Interviewer: A phenylalanine in a loop, with methionines for company, marks this site on a TfoX N-terminal domain-containing protein from the Terrabacteria group.

The target sequence is: MAYDELLAARLRDLLVDEPSVAGREVTEQKMFGGLGFMVGGNMAVAASGQGGIMVRVAPDETDHYVETTAAVPMEMQGRSMRGWLRVAADDVSDDATLGTWVGIGASYAASLPPKHP

The starting minibinder is: MEIKDLKIGQVILLTVYGKEIFLEKGENDVFNVVPISEEASDMFVVKGDVDAVKNKEDLKELLKDYLQ

Predicted starting complex, target first:
């Protein structure tokens, strides 16, 4: 098991109730050791294979979240990924905090053009 | 490592259309793709006959509508 399946289930349950994804296709994709939750083909959040979650945000808001929350910038093999945050599992232990991140990621992903038009 | 030798779950870094991308061969005939850019990075899934993609030319054709 590469990602925490209980954390993935929490993400899934929160996405069911998320208003910003209403009427949009939500799919799941195993990728890079994690489980990504895709809104219209754009990843919103993921259960990370390295623990915790990844959250997609507007690229120009990345620094804001890093400065004001527990989120850290995501890197992939040393490459910085603007618009992508990691949040440790301990920092999303309560559902209200996790739900806030789900809302942020889902709202941004829903704002993007769908993939596979 | 060459694209034709990529196994499920393996990741390579290569340049396509002038962009560095991470490419992962996924289950169920997909590539998982992460293009890296100064403005923003993306992460998406491409479905197709991934075993037919043997080289960079094949990959460029598969990704043309995503990266151009």

How do they meet?

Designer: Every structure and outcome here is computed from a predicted interface, with nothing measured. The binder's strands lie against that phenylalanine, target Phe32, and against target Met31, Met76 and Met81. A binder loop hydrogen-bonds to target Arg82 and Trp84, while acidic binder residues pair with target Arg56, Arg79 and Lys115.

Interviewer: Would the substitution Asn32Tyr make the binder better?

Designer: Probably not; it looks worse than the start. Binder Asn32, on the third strand, hydrogen-bonds to target Gln29 and the Lys30 backbone and rests against Met31 and Phe32. Tyrosine keeps all of this, while contacts elsewhere are both gained and lost, so the cause is unclear.

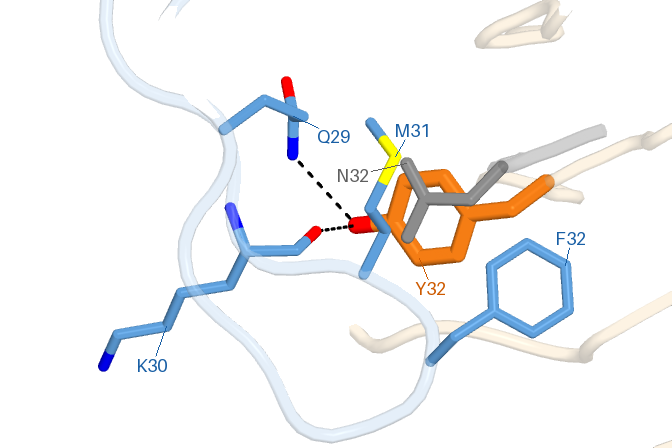
Binder Asn32Tyr, with the old side chain gray, the new one orange, and target Gln29, Lys30, Met31 and Phe32 blue. In every panel, a dashed line is a polar contact in that particular model; the text counts only contacts that most of the models share.

Interviewer: Is complex formation favoured or disfavoured by Glu24Ile?

Designer: Strongly disfavoured, in the prediction. Glu24, on the binder's second strand, hydrogen-bonds to the backbone of target Phe32. Isoleucine touches target Phe32 and Met76 but cannot make that bond, and binder Asn32 loses its hydrogen bonds too. This greasy-looking loop seems to need polar partners for its backbone.

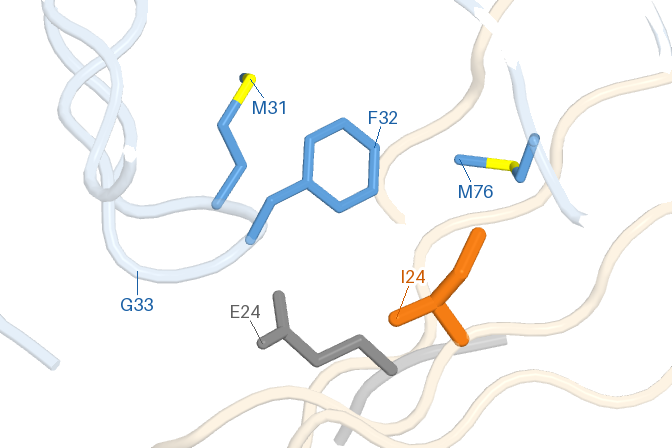
Binder Glu24Ile beside target Met31, Phe32, Gly33 and Met76.

Interviewer: Were the binder to carry Val11Thr and Val45Lys, how would it fare?

Designer: Likely worse than the start. Position 11, on the first strand, still meets target Phe32, and position 45, on the fourth, still meets target Gln29. Making these contacts more polar may be costly, but neither substitution can be singled out.

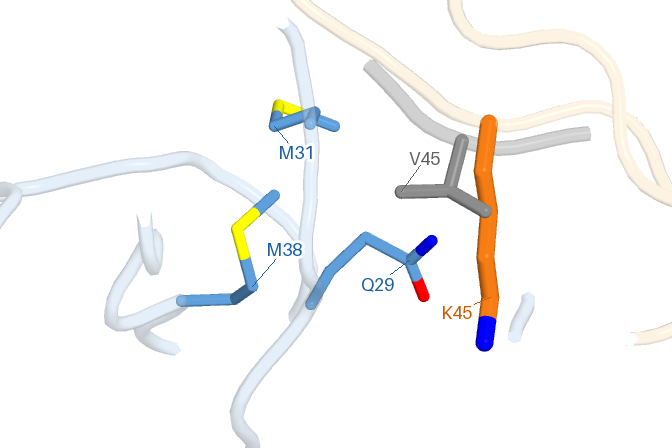
Binder Val45Lys near target Gln29, Met31 and Met38.

Interviewer: Would Glu24Leu with Ser41Phe improve it?

Designer: Probably not; this variant looks far worse and has no reliable placement on the target. In the starting binder, loop residue Ser41 sits against target Met81 and bonds through its backbone to Arg82 and Trp84. Phenylalanine may crowd that spot, and leucine cannot supply Glu24's hydrogen bond.

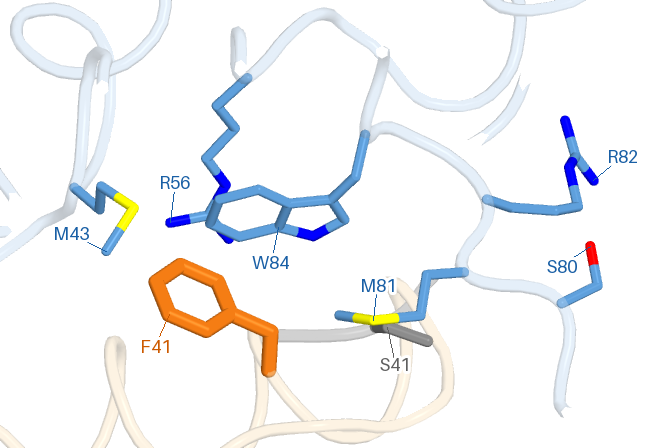
Binder Ser41Phe, laid onto the earlier design's pose, with target Arg56, Met81, Arg82 and Trp84.

Interviewer: Do Asn32His and Val33Arg favour or disfavour the complex?

Designer: They are predicted to disfavour it heavily. On the third strand, binder Val33 only grazes target Phe32, whereas Asn32 bonds to target Gln29 and Lys30. Disturbing those bonds is a possible cause, but the variant's position is too uncertain to read new contacts.

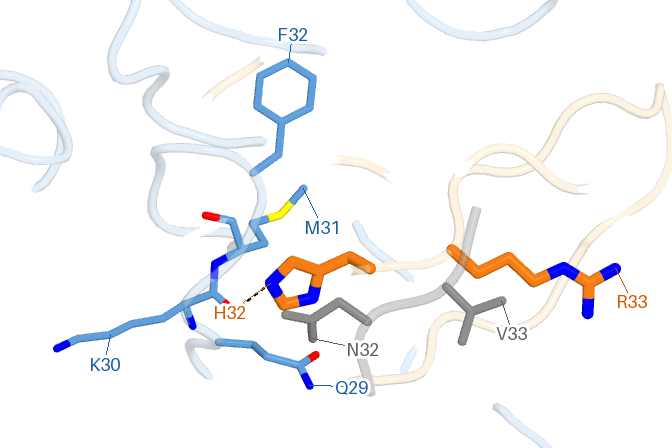
Binder Asn32His and Val33Arg with target Gln29, Lys30, Met31 and Phe32.

Interviewer: How would a variant with Val34Ala and Tyr66Trp fare?

Designer: Likely better, and it becomes the best design so far. On the third strand, alanine keeps valine's contact with target Phe32 but gives up Met76 and Met81. On the binder's helix, tryptophan lies against target Lys115 and His116, which tyrosine hardly reaches. Binder Phe22 also gains target Phe32, and binder Met43 gains target Met74. The larger ring may add useful surface while alanine lets its neighbours settle, though their shares cannot be separated.

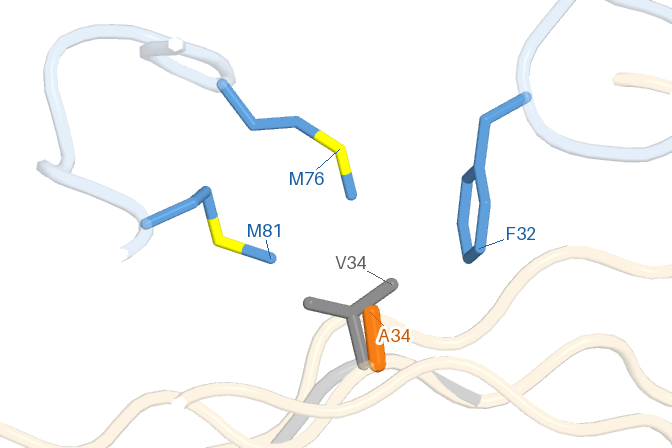
Binder Val34Ala facing target Phe32, Met76 and Met81.

Interviewer: With both carried forward, would Leu13Glu and Met43Ile help?

Designer: Probably not; the pair looks worse. On the first strand, Leu13 skims target Arg79, and glutamate instead bonds to Gln77. On the fourth, isoleucine keeps target Trp84 but trades the target's Met31, Met43 and Met74 for Met54 and Met81. Binder Ser41 loses its backbone bond to target Arg82. A branched residue may fit here less well than flexible methionine.

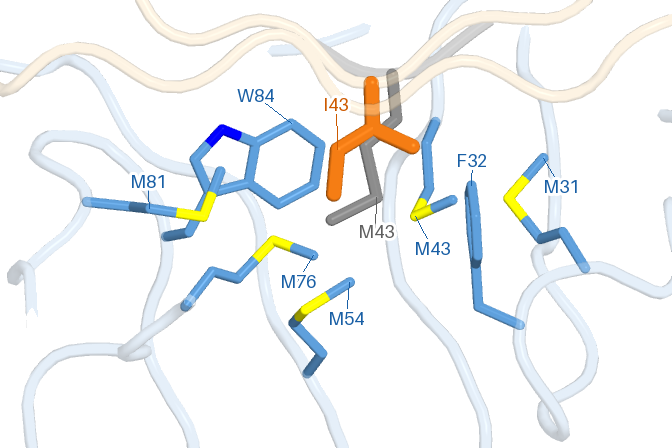
Binder Met43Ile among target Met31, Met43, Met54, Met81 and Trp84.

Interviewer: Is binding favoured or disfavoured by Met43Arg alone?

Designer: Disfavoured, as modelled. Arginine reaches much of the same surface, with target Phe32 replacing Met74, but it brings a charge among nonpolar side chains. Binder Ser41 again loses its bond to target Arg82, suggesting that methionine helps seat the neighbouring binder loop.

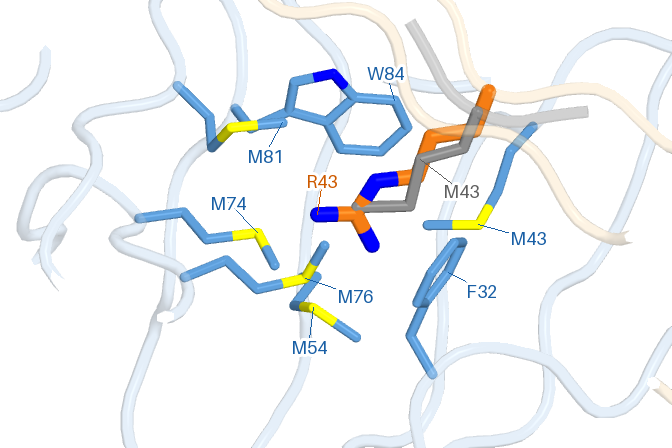
Binder Met43Arg among target Phe32, Met43, Met74 and Trp84.

Interviewer: With Ala52Lys, how would the binder compare with the best design so far?

Designer: Likely on par, so alanine stays. Neither side chain at this loop position makes lasting contact with the target, which probably explains the indifference.

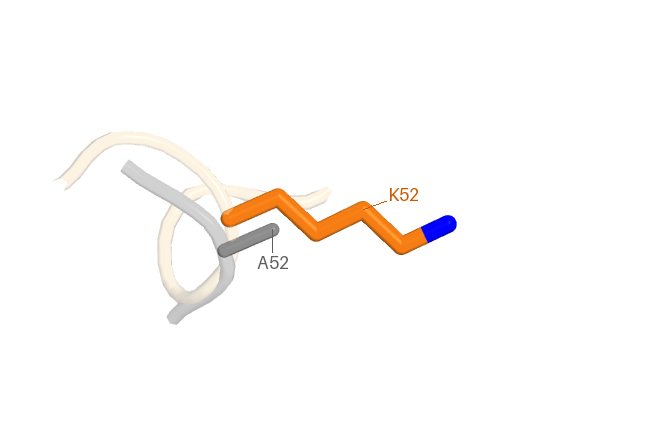
Binder Ala52Lys, with no target residue close enough to be drawn.

Interviewer: Would Ser41Leu make a better binder?

Designer: Probably not; it looks much worse. Leucine merely brushes target Trp84, losing serine's contact with Met81 and the backbone bonds to Arg82 and Trp84. A side chain can govern how closely its backbone approaches a partner, and a small one seems to suit this position.

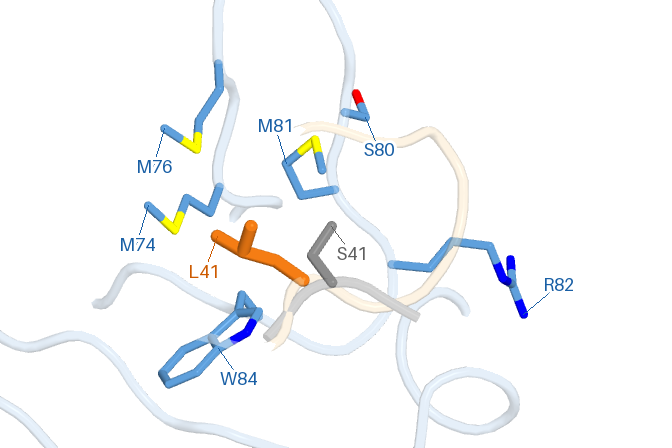
Binder Ser41Leu near target Met81, Arg82 and Trp84.

Interviewer: Is the complex favoured or disfavoured by Val33Ile with Ala34Leu?

Designer: Disfavoured, by prediction. Binder position 33 stays marginal to target Phe32, while leucine at 34 reaches beyond Phe32 to target Met81 and Trp84. Binder Ser41 loses its hold on those same residues, so the added bulk may simply displace existing contacts.

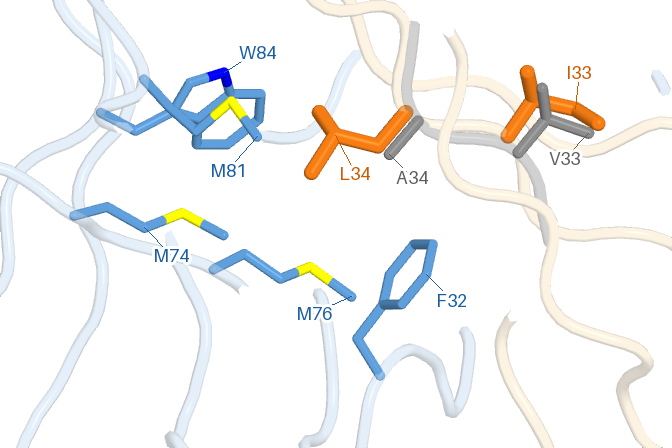
Binder Ala34Leu and Val33Ile with target Phe32, Met76, Met81 and Trp84.

Interviewer: Were the binder to carry Asn32Glu, how would it do?

Designer: Likely worse than the best design so far. Glutamate bonds to the backbone of target Phe32 but drops the bonds to Gln29 and Lys30. Asparagine's short amide, able to donate and accept hydrogen bonds, appears to fit better than these larger replacements.

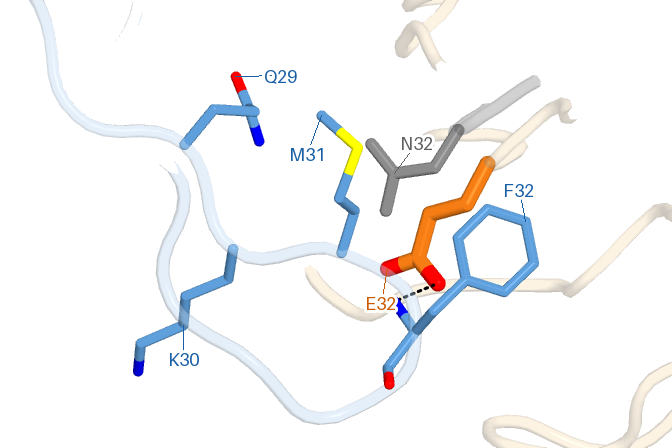
Binder Asn32Glu beside target Gln29, Lys30, Met31 and Phe32.

Interviewer: Would Ala40Gly and Gly48Val make the binder better?

Designer: Probably, yes, and both loop substitutions are kept. Glycine loosens alanine's contact with target Pro59 and just brushes Arg82, while position 48 has no stable target contact either way. The gains lie nearby: binder Glu38 makes a backbone hydrogen bond with target Arg82, and binder Lys47 meets target Pro117. The loops may be adjusting, through either change or both.

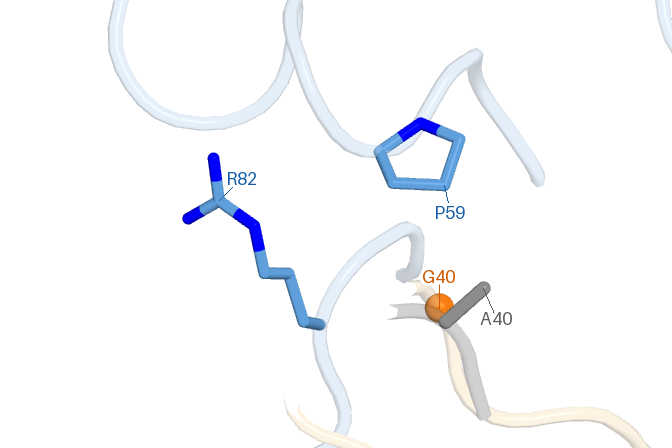
Binder Ala40Gly near target Pro59 and Arg82.

Interviewer: Does adding Pro35Leu favour or disfavour complex formation?

Designer: It is predicted to favour it, and joins the best design so far. Both residues scarcely touch target Met81, but binder Ile36 and Met43 now rest against that methionine, and binder Ala34 reaches target Met76. Proline restricts the backbone, so replacing it plausibly lets the third strand sit better.

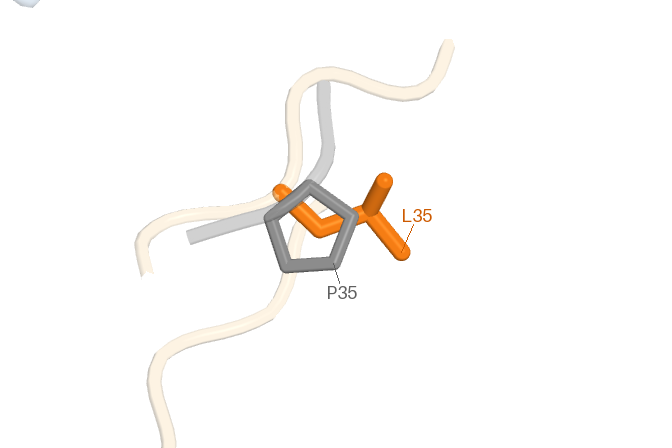
Binder Pro35Leu, with no target residue near enough to be drawn.

Interviewer: How would that design fare with Ile36Asp?

Designer: Likely far worse. Isoleucine, on the third strand, covers target Arg79 and Met81. Aspartate barely reaches Ser80 and Met81, and binder Met43 loses target Met81 too. Despite the nearby arginines, this spot seems to want nonpolar surface.

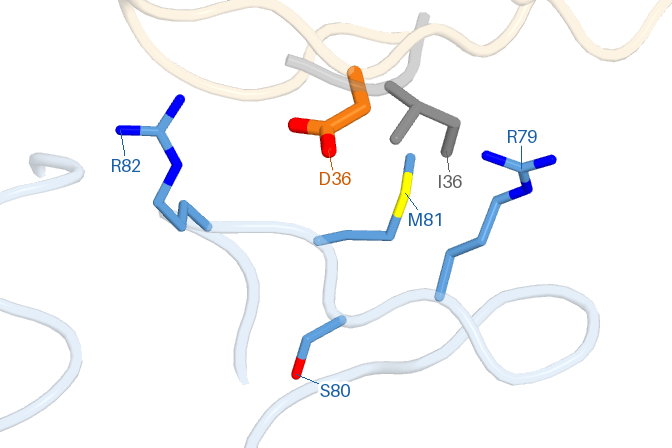
Binder Ile36Asp beside target Arg79, Ser80, Met81 and Arg82.

Interviewer: Would Phe22Asn with Glu24Tyr be an improvement?

Designer: Probably not; it looks far worse, and no dependable arrangement of the complex emerges. Binder Phe22, on the second strand, spans target Phe32, Met76, Gln77 and Arg79. The variant removes both that ring and the glutamate that bonds to the target backbone, and either loss could matter.

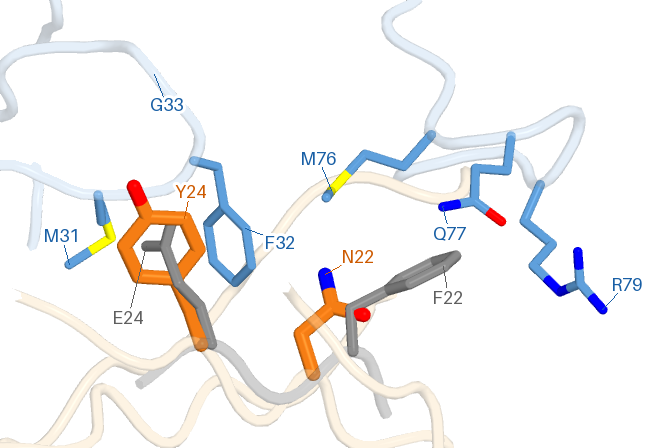
Binder Phe22Asn and Glu24Tyr, laid onto the earlier design's pose, with target Met31, Phe32, Met76, Gln77 and Arg79.

Interviewer: Is binding favoured or disfavoured by Ala34Phe with Asp42Leu?

Designer: Sharply disfavoured in the prediction, which leaves the binder's placement uncertain. Binder Asp42, on the fourth strand, forms salt bridges with target Arg56 and Lys115, which leucine cannot do. Phenylalanine may also overfill alanine's space beside target Phe32 and Met76.

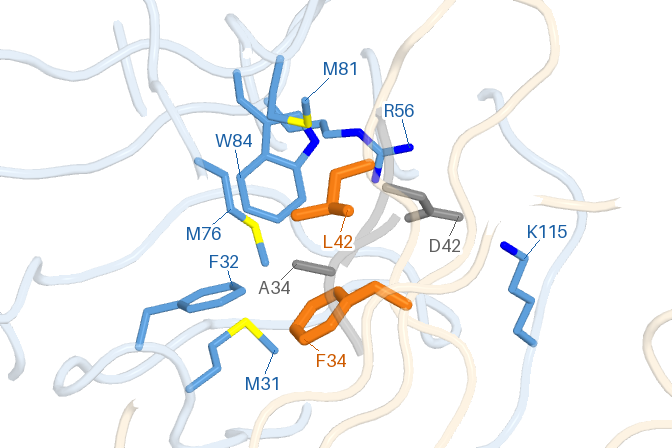
Binder Asp42Leu and Ala34Phe with target Phe32, Arg56, Met76 and Lys115.

Interviewer: Were it to carry Ser41Tyr and Val45Leu, how would it compare?

Designer: Likely much worse than the best design so far. Tyrosine retains the backbone bonds to target Arg82 and Trp84 but lacks the bond that serine's side chain now makes to the Arg82 backbone. Leucine keeps target Gln29 and trades Pro117 for Met31 and Met38. Binder Phe22, Glu24 and Ala34 all lose contacts, so the combined bulk may shift the sheet.

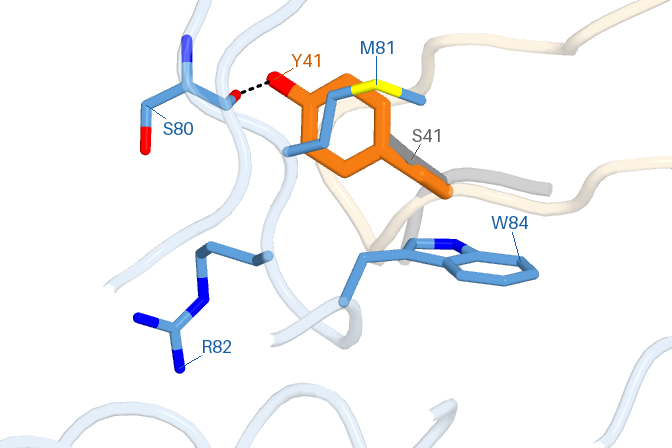
Binder Ser41Tyr beside target Ser80, Met81, Arg82 and Trp84.

Interviewer: Would Phe22Lys make the binder better?

Designer: Probably not; it looks far worse, with no trustworthy fit to the target. Here the loss of the ring is isolated. Lysine offers no flat face to target Phe32 and Met76, and its charge may be unwelcome beside target Arg79.

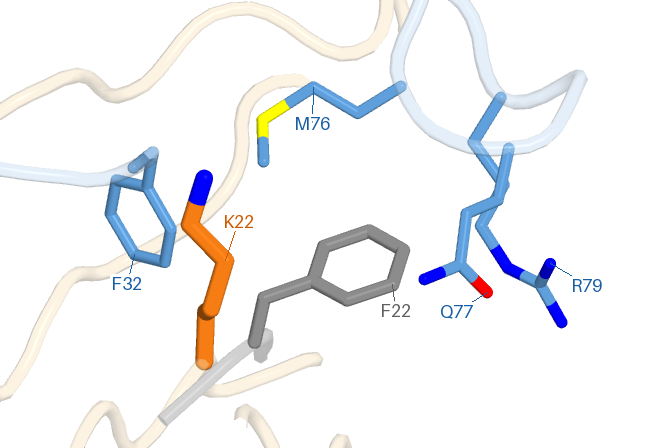
Binder Phe22Lys, laid onto the earlier design's pose, with target Phe32, Met76, Gln77 and Arg79.

Interviewer: Which design comes out best overall?

Designer: The one carrying Val34Ala, Pro35Leu, Ala40Gly, Gly48Val and Tyr66Trp. It is predicted to be far better than the start, with a confidently modelled interface.

Its sequence is: MEIKDLKIGQVILLTVYGKEIFLEKGENDVFNVALISEEGSDMFVVKVDVDAVKNKEDLKELLKDWLQ

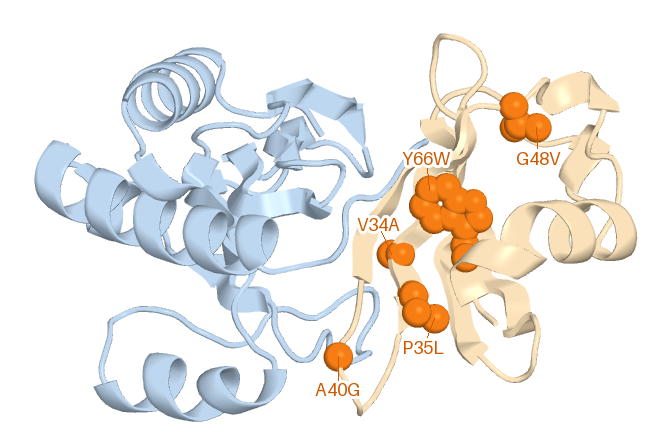
The final complex, with the target pale blue, the binder pale orange, and side chains that differ from the start as orange spheres.

Interviewer: What does this target want from a binder?

Designer: The predictions favour nonpolar cover for target Phe32 and the surrounding methionines: an aromatic ring at binder position 22, isoleucine at 36 and flexible methionine at 43. Around these they favour specific polar partners, with binder Glu24 and Asn32 bonding to the target's Gln29 to Phe32 stretch, and a small Ser41 beside target Arg82 and Trp84. They also prefer leucine to proline at binder position 35.

Less certainly, since the evidence comes from paired substitutions, they favour a binder with alanine at 34, glycine at 40 together with valine at 48, aspartate at 42 facing target Arg56 and Lys115, and tryptophan at 66 against the target's tail. They argue against putting charge into the nonpolar patch, adding bulk at binder position 41 or probably 34, and trading hydrogen bonds to the target backbone for hydrophobic contact.